Target, the FAD assembly factor SdhE from Alphaproteobacteria: MTSEKLSNRARRLIYQASYTGMKETDLLLGHFAKVHLPDLNDNELDDFEALLKVGDPIIYAWVMEKEPVPMHYNTRVFQLIKKFKKI

Starting nanobody, numbered sequentially along the chain: QVQLQESGGGLVQPGGSLRLSCAASGSISRIYSTGWYRQVPGKERELVATILDDGITVFADSARGRFTISRGNAKNTVYLQMNNLKPEDTAVYYCWSKIDAGGYIQTWGQGTQVTVSS

Modelled complex:
Amino acid sequence: MTSEKLSNRARRLIYQASYTGMKETDLLLGHFAKVHLPDLNDNELDDFEALLKVGDPIIYAWVMEKEPVPMHYNTRVFQLIKKFKKI
Amino acid sequence: QVQLQESGGGLVQPGGSLRLSCAASGSISRIYSTGWYRQVPGKERELVATILDDGITVFADSARGRFTISRGNAKNTVYLQMNNLKPEDTAVYYCWSKIDAGGYIQTWGQGTQVTVSS
């Protein structure tokens, strides 16, 4: 029942993460968003949204450690995404 | 409604240089990132370089040190300067961008051919 009251912001971000245009990123970020966004605070949602704005190719490169993540984007949310991918 | 137009591709000898341009047009509130992917037929698209609206740049290992990416003085234009080109750089280069145009959308250009031939 509490999932029915998922905020409009979180609902939009789950949708945007699920339809990013890259199959690998859609699976990773979409699944992460469905599992984790309901439990993120506003600051953490800001961090997730900032990652979505970067663009799929770059998020993928950072998560797969093909490129180092800049300090500005190396947030708790980013570390959760990396952990989600490894599990 | 948003369109990306690539230009600057062509045929070049090894060791040469090319500058690709990506111009965005349409109803755009904000551009968050613009970058370049390349694709050799039969293979997946490969990241080349990206510039973010806060000025951060990201390069693939294959491009680092040889390519630079910058915003132009012209509105909504991004350049990829490619130096010391090698035959393995031969590909179709696609511009892509993450844009606020009534939602967070990612859009791609039609591509421009770069051929490096010895």
């Amino acid at each position: 029942m509490t999932s029915e009251k998922l905020s409009n912001r979180a609902r939009r971000l789950i949708y945007q993460a699920s339809y990013t245009g890259m199959k690998e990123t859609d699976l990773l970020l979409g699944h992460f968003a469905k599992v984790h966004l309901p439990d993120l605070n506003d600051n953490e949602l800001d961090d997730f949204e900032a990652l979505l704005k970067v663009g799929d190719p770059i998020i993928y490169a950072w998560v797969m450690e093909k490129e180092p993540v800049p300090m500005h984007y190396n947030t708790r949310v980013f570390q959760l995404i990396k952990k989600f991918k490894k599990i | 409604q948003v369109q990306l137009q690539e230009s600057g591709g062509g045929l070049v000898q090894p060791g040469g240089s090319l500058r690709l341009s990506c111009a965005a047009s349409g109803s755009i509130s904000r551009i968050y990132s613009t970058g370049w992917y390349r694709q050799v037929p039969g293979k997946e698209r490969e990241l080349v370089a990206t510039i973010l609206d806060d000025g951060i740049t990201v390069f693939a290992d294959s491009a680092r040190g040889r390519f630079t990416i910058s915003r132009g003085n012209a509105k909504n234009t991004v350049y990829l300067q490619m130096n010391n080109l090698k035959p393995e750089d031969t590909a179709v280069y696609y511009c892509w961008s993450k844009i606020d145009a009534g939602g967070y959308i990612q859009t791609w250009g039609q591509g421009t051919q770069v051929t490096v031939s010895s």

All structures and binding effects were predicted computationally, not measured.

## Mutant 1

Swapping Y32→F (CDR1) and Y104→W (CDR3) into the nanobody gave a stronger predicted binder, which became the current lead. The starting design had no reliable binding mode. In the mutant, F32 lay against target K53, while W104 covered target Q16, E49, L52 and K53. Aromatic faces suit the hydrocarbon portions of such long side chains, although neither mutation could be credited alone.

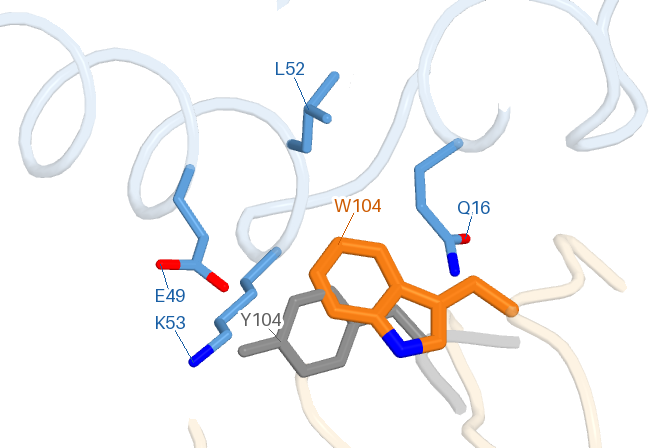
Y104→W beside target Q16, E49, L52 and K53, with the old side chain in gray, the new one in orange and target residues in blue. The close-ups each come from a single predicted structure, whose polar contacts are dashed; the text counts only contacts that most of the models share.

## Mutant 2

Following L52→V (CDR2) and K98→R (CDR3), the modelled complex was about equally stable, and the current lead was kept. The shorter valine still touched target V54 but no longer reached Y73. Arginine preserved the lysine's contact with target K53, adding G55 and a hydrogen bond to the target L52 backbone. Binder D54 and I56 also engaged target Y73, so gains and losses may have cancelled.

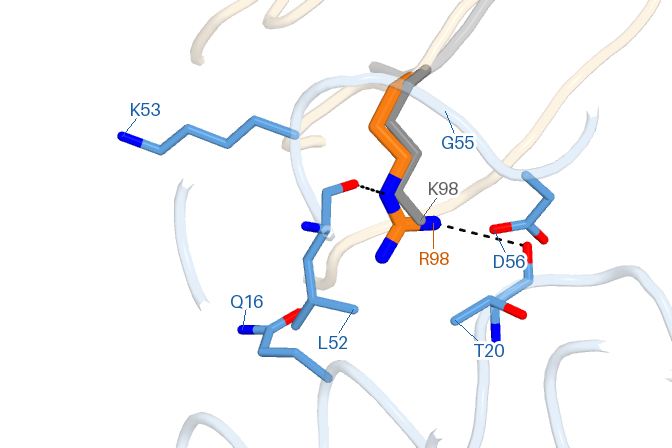
K98→R with target Q16, T20, L52, K53, G55 and D56.

## Mutant 3

S33→D (CDR1) with I56→V (CDR2) was expected to weaken binding and was not retained. Binder S33 had hydrogen-bonded to the backbone of target K53 and V54, while I56 only grazed target H72 and Y73. The mutant could not be placed reliably. A carboxylate cannot donate a hydrogen bond as serine does, which was a plausible cause, though the valine may have contributed.

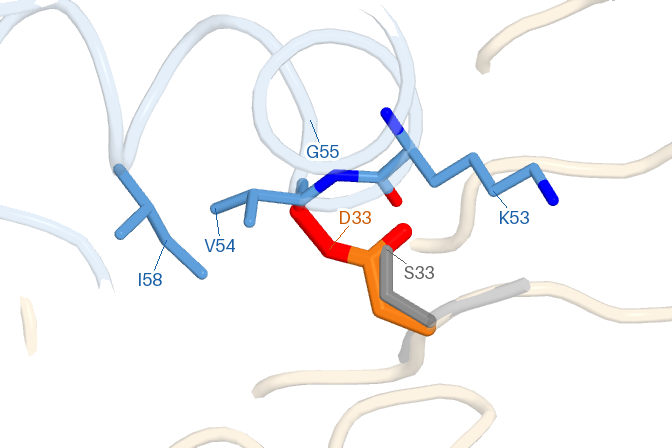
S33→D with target K53, V54, G55 and I58.

## Mutant 4

With T50→A and D54→H, both in CDR2, the complex was predicted to form far more readily, and this mutant became the current lead. Threonine had only brushed target V54 and I58, whereas alanine sat against I58. Binder position 54 made no persistent contact before or after. Binder I56 settled onto target H72 and Y73, and K98 gained a hydrogen bond to the target L52 backbone. A smaller, nonpolar residue may have allowed closer approach, but removing the aspartate's charge could also have helped.

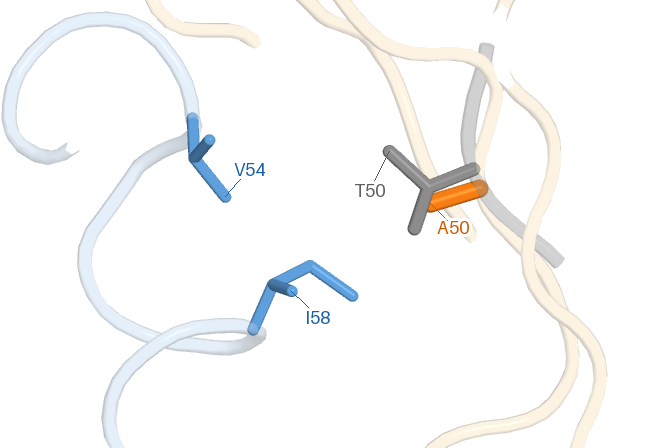
T50→A with target V54 and I58.

## Mutant 5

After F32→Y (CDR1) and W104→Y (CDR3), predicted affinity was roughly retained, and the current lead stayed in place. Y32 still met target K53. Y104 covered the same target patch as tryptophan and added a hydrogen bond to E49. Binder K98 gained a salt bridge to target D56, but binder Y37 lost its hydrogen bond to the target P57 backbone. Restoring both original tyrosines thus carried no apparent cost in this background.

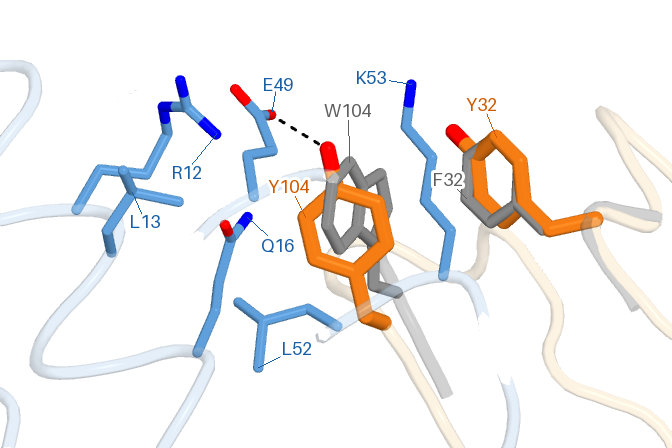
W104→Y and F32→Y with target R12, L13, Q16, E49, L52 and K53.

## Mutant 6

Introducing G103→V and Q106→R into CDR3 produced a much stronger predicted binder, which became the current lead. Position 103 had no lasting target contact as either residue. Glutamine had hydrogen-bonded to target D56 and the backbone of T20 and D56. Arginine instead rested against target G21 and D56 and formed a salt bridge with D56. This charge pairing probably outweighed contacts lost by binder W96 and K98, although an effect of valine on loop shape was not excluded.

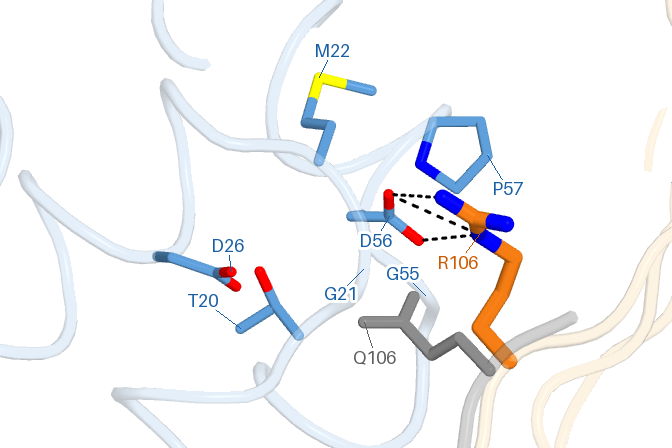
Q106→R with target T20, G21, M22, D26, G55, D56 and P57.

## Mutant 7

Following F32→I (CDR1) and K98→S (CDR3), the computed complex was far less stable, and both mutations were discarded. Isoleucine still touched target K53. Serine hydrogen-bonded to the K53 backbone but lost the lysine's packing against target K53 and G55. The nanobody shifted, breaking the hydrogen bonds from binder S33 to the target K53 backbone and from binder Y37 to that of P57. The larger side chains may have helped hold its orientation.

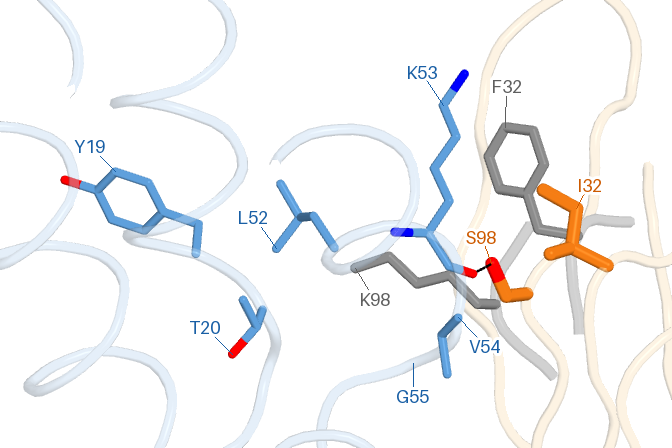
K98→S and F32→I with target Y19, T20, L52, K53, V54 and G55.

## Mutant 8

F32→E (CDR1) with I56→N (CDR2) was expected to weaken binding greatly and was dropped. Phenylalanine had rested on target K53, and isoleucine on target H72 and Y73. No dependable pose remained. Both mutations replaced nonpolar packing surfaces with polar groups, and any attraction between glutamate and K53 was apparently insufficient.

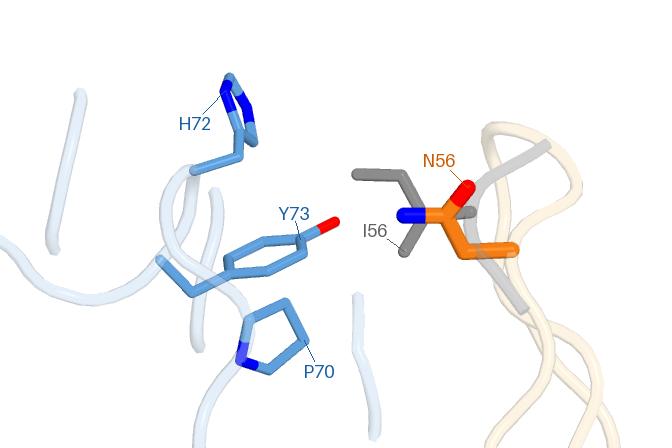
I56→N with target P70, H72 and Y73.

## Mutant 9

With F32→Y (CDR1) and R106→Y (CDR3), the complex was predicted to form far less readily, so the current lead was kept. Y32 maintained the contact with target K53. Y106 spread over target G21, M22, D56 and P57 and made a backbone hydrogen bond with T20, but could not reproduce the salt bridge. Binder K98 paired with target D56 instead, while binder Y37 and L47 lost target P57 and E67, respectively. Since Y32 had been tolerated in mutant 5, losing arginine was the likelier cause.

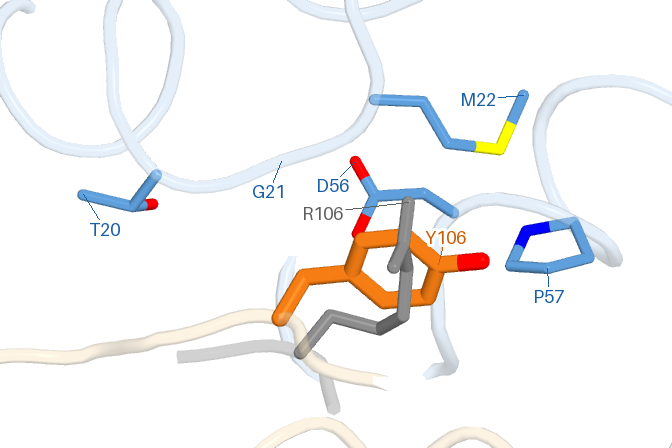
R106→Y with target T20, G21, M22, D56 and P57.

## Mutant 10

After F32→P (CDR1) and D53→V (CDR2), predicted affinity fell sharply, and neither mutation was kept. Binder F32 had lain against target K53, while D53 had only marginal contact with target K53 and Y73. The mutant had no well-defined placement. Proline removed the aromatic surface and may have distorted the backbone beside binder S33, while valine removed a negative charge near the target lysine.

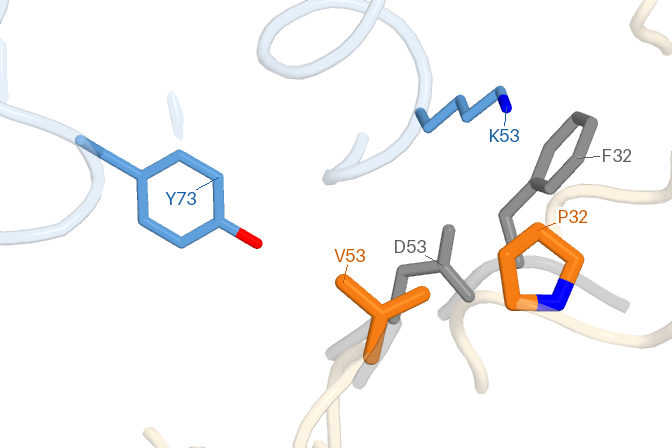
F32→P and D53→V with target K53 and Y73.

## Mutant 11

Swapping in S33→N (CDR1) and I56→N (CDR2) gave a far weaker predicted binder, which was set aside. Serine had fitted against target V54 and bonded to the K53 and V54 backbone, while isoleucine had covered target H72 and Y73. No reliable arrangement emerged. Asparagine may have been too bulky at 33 or too polar at 56.

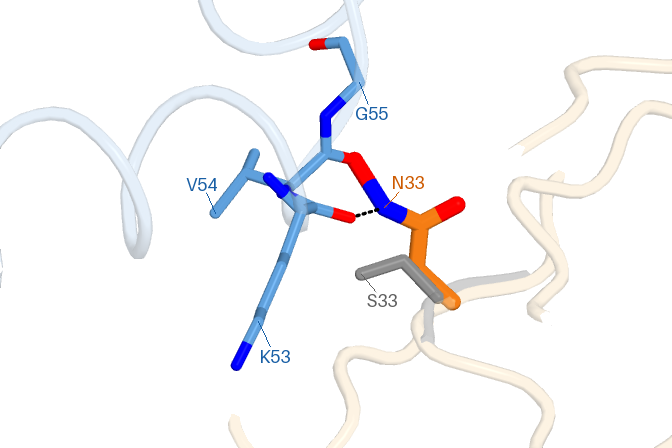
S33→N with target K53, V54 and G55.

## Mutant 12

Following L52→Y (CDR2) and W104→Y (CDR3), the modelled complex was much less stable, and the current lead was unchanged. Binder L52 had nestled against target V54, W62 and Y73, and W104 against target Q16, E49, L52 and K53. The mutant's position on the target was uncertain. Because Y104 had been tolerated in an earlier background, crowding by the larger ring at 52 was the more plausible explanation.

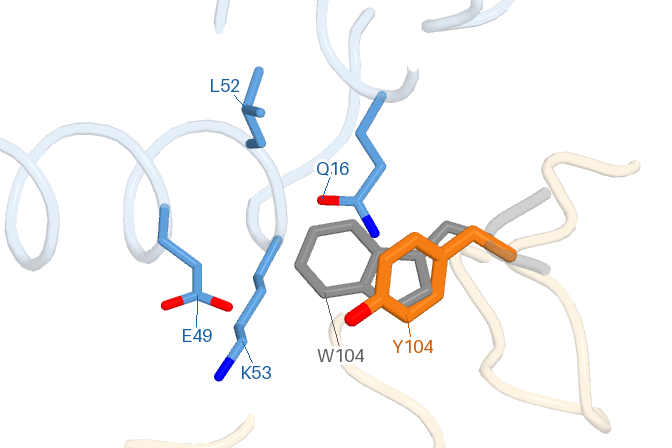
W104→Y, with the mutant laid onto the earlier design's pose, beside target Q16, E49, L52 and K53.

## Mutant 13

F32→D (CDR1) with R106→Y (CDR3) was expected to impair binding severely and was not carried forward. The mutations removed the ring against target K53 and the positive charge paired with target D56. Mutant 9, which also carried Y106, had retained a defined pose, whereas this one did not. That difference suggested that position 32 was better served by an aromatic ring than by a short acid.

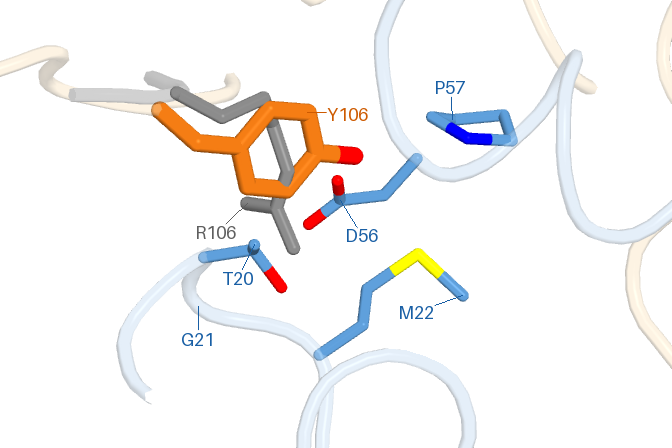
R106→Y with target T20, G21, M22, D56 and P57.

## Mutant 14

With K98→G and R106→H, both in CDR3, the complex was predicted to form much less readily, and the mutant was discarded. Glycine gave up the lysine's contacts with target K53 and G55. Histidine touched target T20 and G55 and hydrogen-bonded to D56, but, being mostly uncharged at neutral pH, was probably a poor substitute for arginine. Extra packing by binder W96 on target V54 and G55 did not compensate.

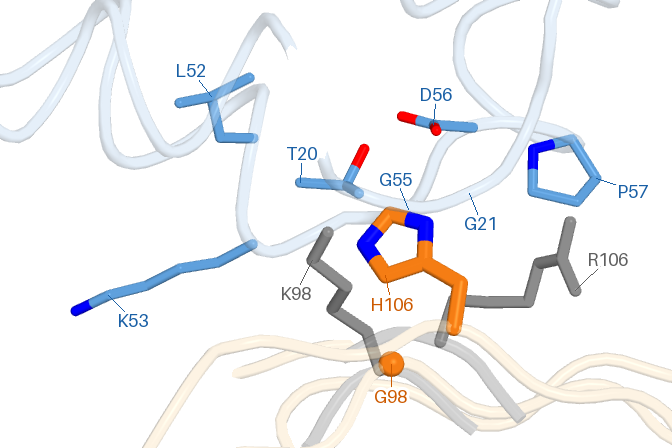
R106→H and K98→G with target T20, G21, L52, K53, G55, D56 and P57.

## Mutant 15

After F32→Y (CDR1) and W104→T (CDR3), predicted affinity was greatly diminished, so the current lead remained. The original side chains had both met target K53, with tryptophan also spanning target Q16, E49 and L52. No credible pose was obtained. As Y32 had been compatible with a defined complex in mutants 5 and 9, threonine was probably too small for this broad patch.

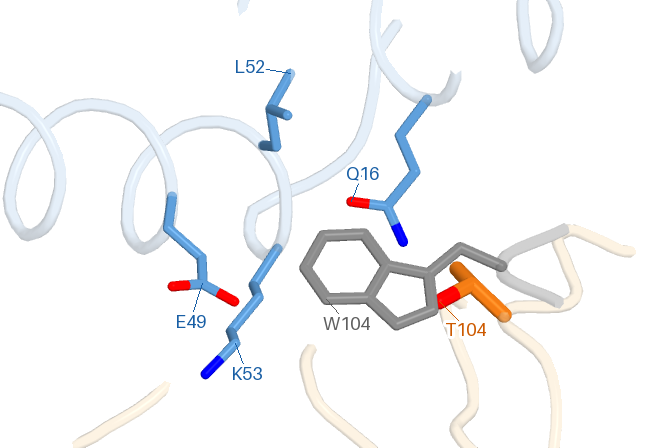
W104→T with target Q16, E49, L52 and K53.

## Mutant 16

Placing W104→L and R106→T in CDR3 yielded a much weaker predicted binder, which was not retained. Leucine reached target Q16 and L52 but no longer E49 or K53. Threonine hydrogen-bonded to target D56 and the T20 backbone, yet lacked arginine's charge. Binder K98 again took over the salt bridge, while binder S33, L47 and L52 lost some packing. Reduced coverage and the lost charge may both have contributed.

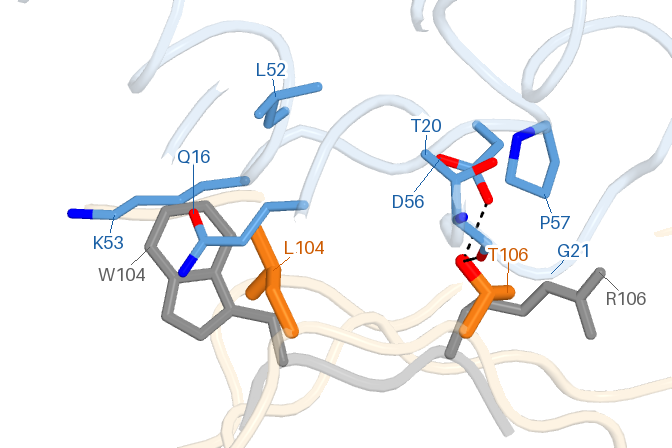
R106→T and W104→L with target Q16, T20, G21, L52, K53, D56 and P57.

## Mutant 17

Following H54→R and F59→S, both in CDR2, the computed complex was about as stable as before, and the current lead was kept. Histidine had only skimmed target H72, whereas arginine hydrogen-bonded to its backbone. Binder position 59 had minimal contact with target E67 as either residue. Both positions appeared peripheral, and the added bond brought no evident net gain.

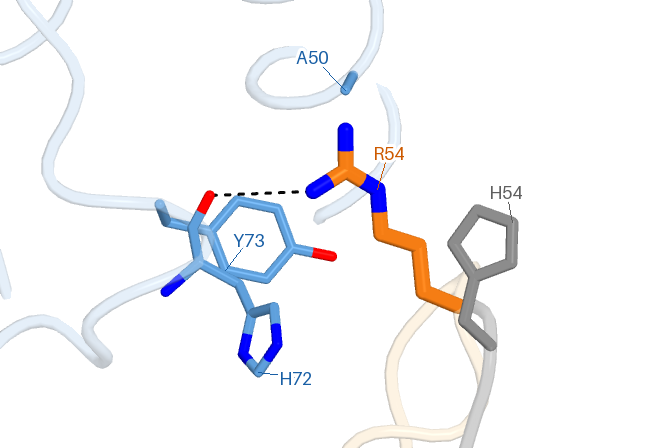
H54→R with target A50, H72 and Y73.

## Final design and target preferences

The best design was mutant 6, carrying Y32→F, T50→A, D54→H, G103→V, Q106→R and Y104→W. It had a well-defined modelled interface and was predicted to bind far better than the starting nanobody.

Final sequence: QVQLQESGGGLVQPGGSLRLSCAASGSISRIFSTGWYRQVPGKERELVAAILDHGITVFADSARGRFTISRGNAKNTVYLQMNNLKPEDTAVYYCWSKIDAGVWIRTWGQGTQVTVSS

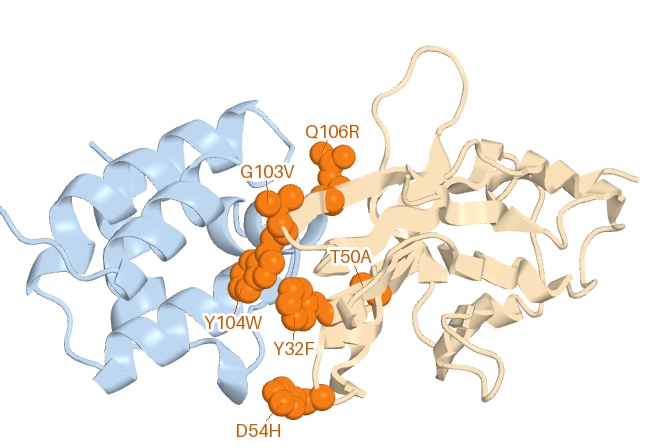
The whole final complex, with the target in pale blue, the binder in pale orange and side chains that differ from the start as orange spheres.

Because mutations came in pairs, preferences at single positions were inferred. The predictions favored arginine at binder 106 opposite target D56, and aromatic residues at binder 32 and 104 around target K53, with tyrosine tolerated at both in one background. They also favored serine at binder 33 against the target backbone and a long basic residue at 98. Compact nonpolar residues suited CDR2, with binder A50 on target I58, binder L52 on target V54, W62 and Y73, and binder I56 on target H72 and Y73. Binder Y37, L47, W96 and W108, never varied, completed the interface around target P57 and I58.

The predictions argued against mutants with nonaromatic residues at binder 32 or 104, aspartate or asparagine at 33, tyrosine at 52, asparagine at 56, very small residues at 98, or a replacement for R106. Additional hydrogen bonds did not make up for lost aromatic coverage or the lost arginine salt bridge.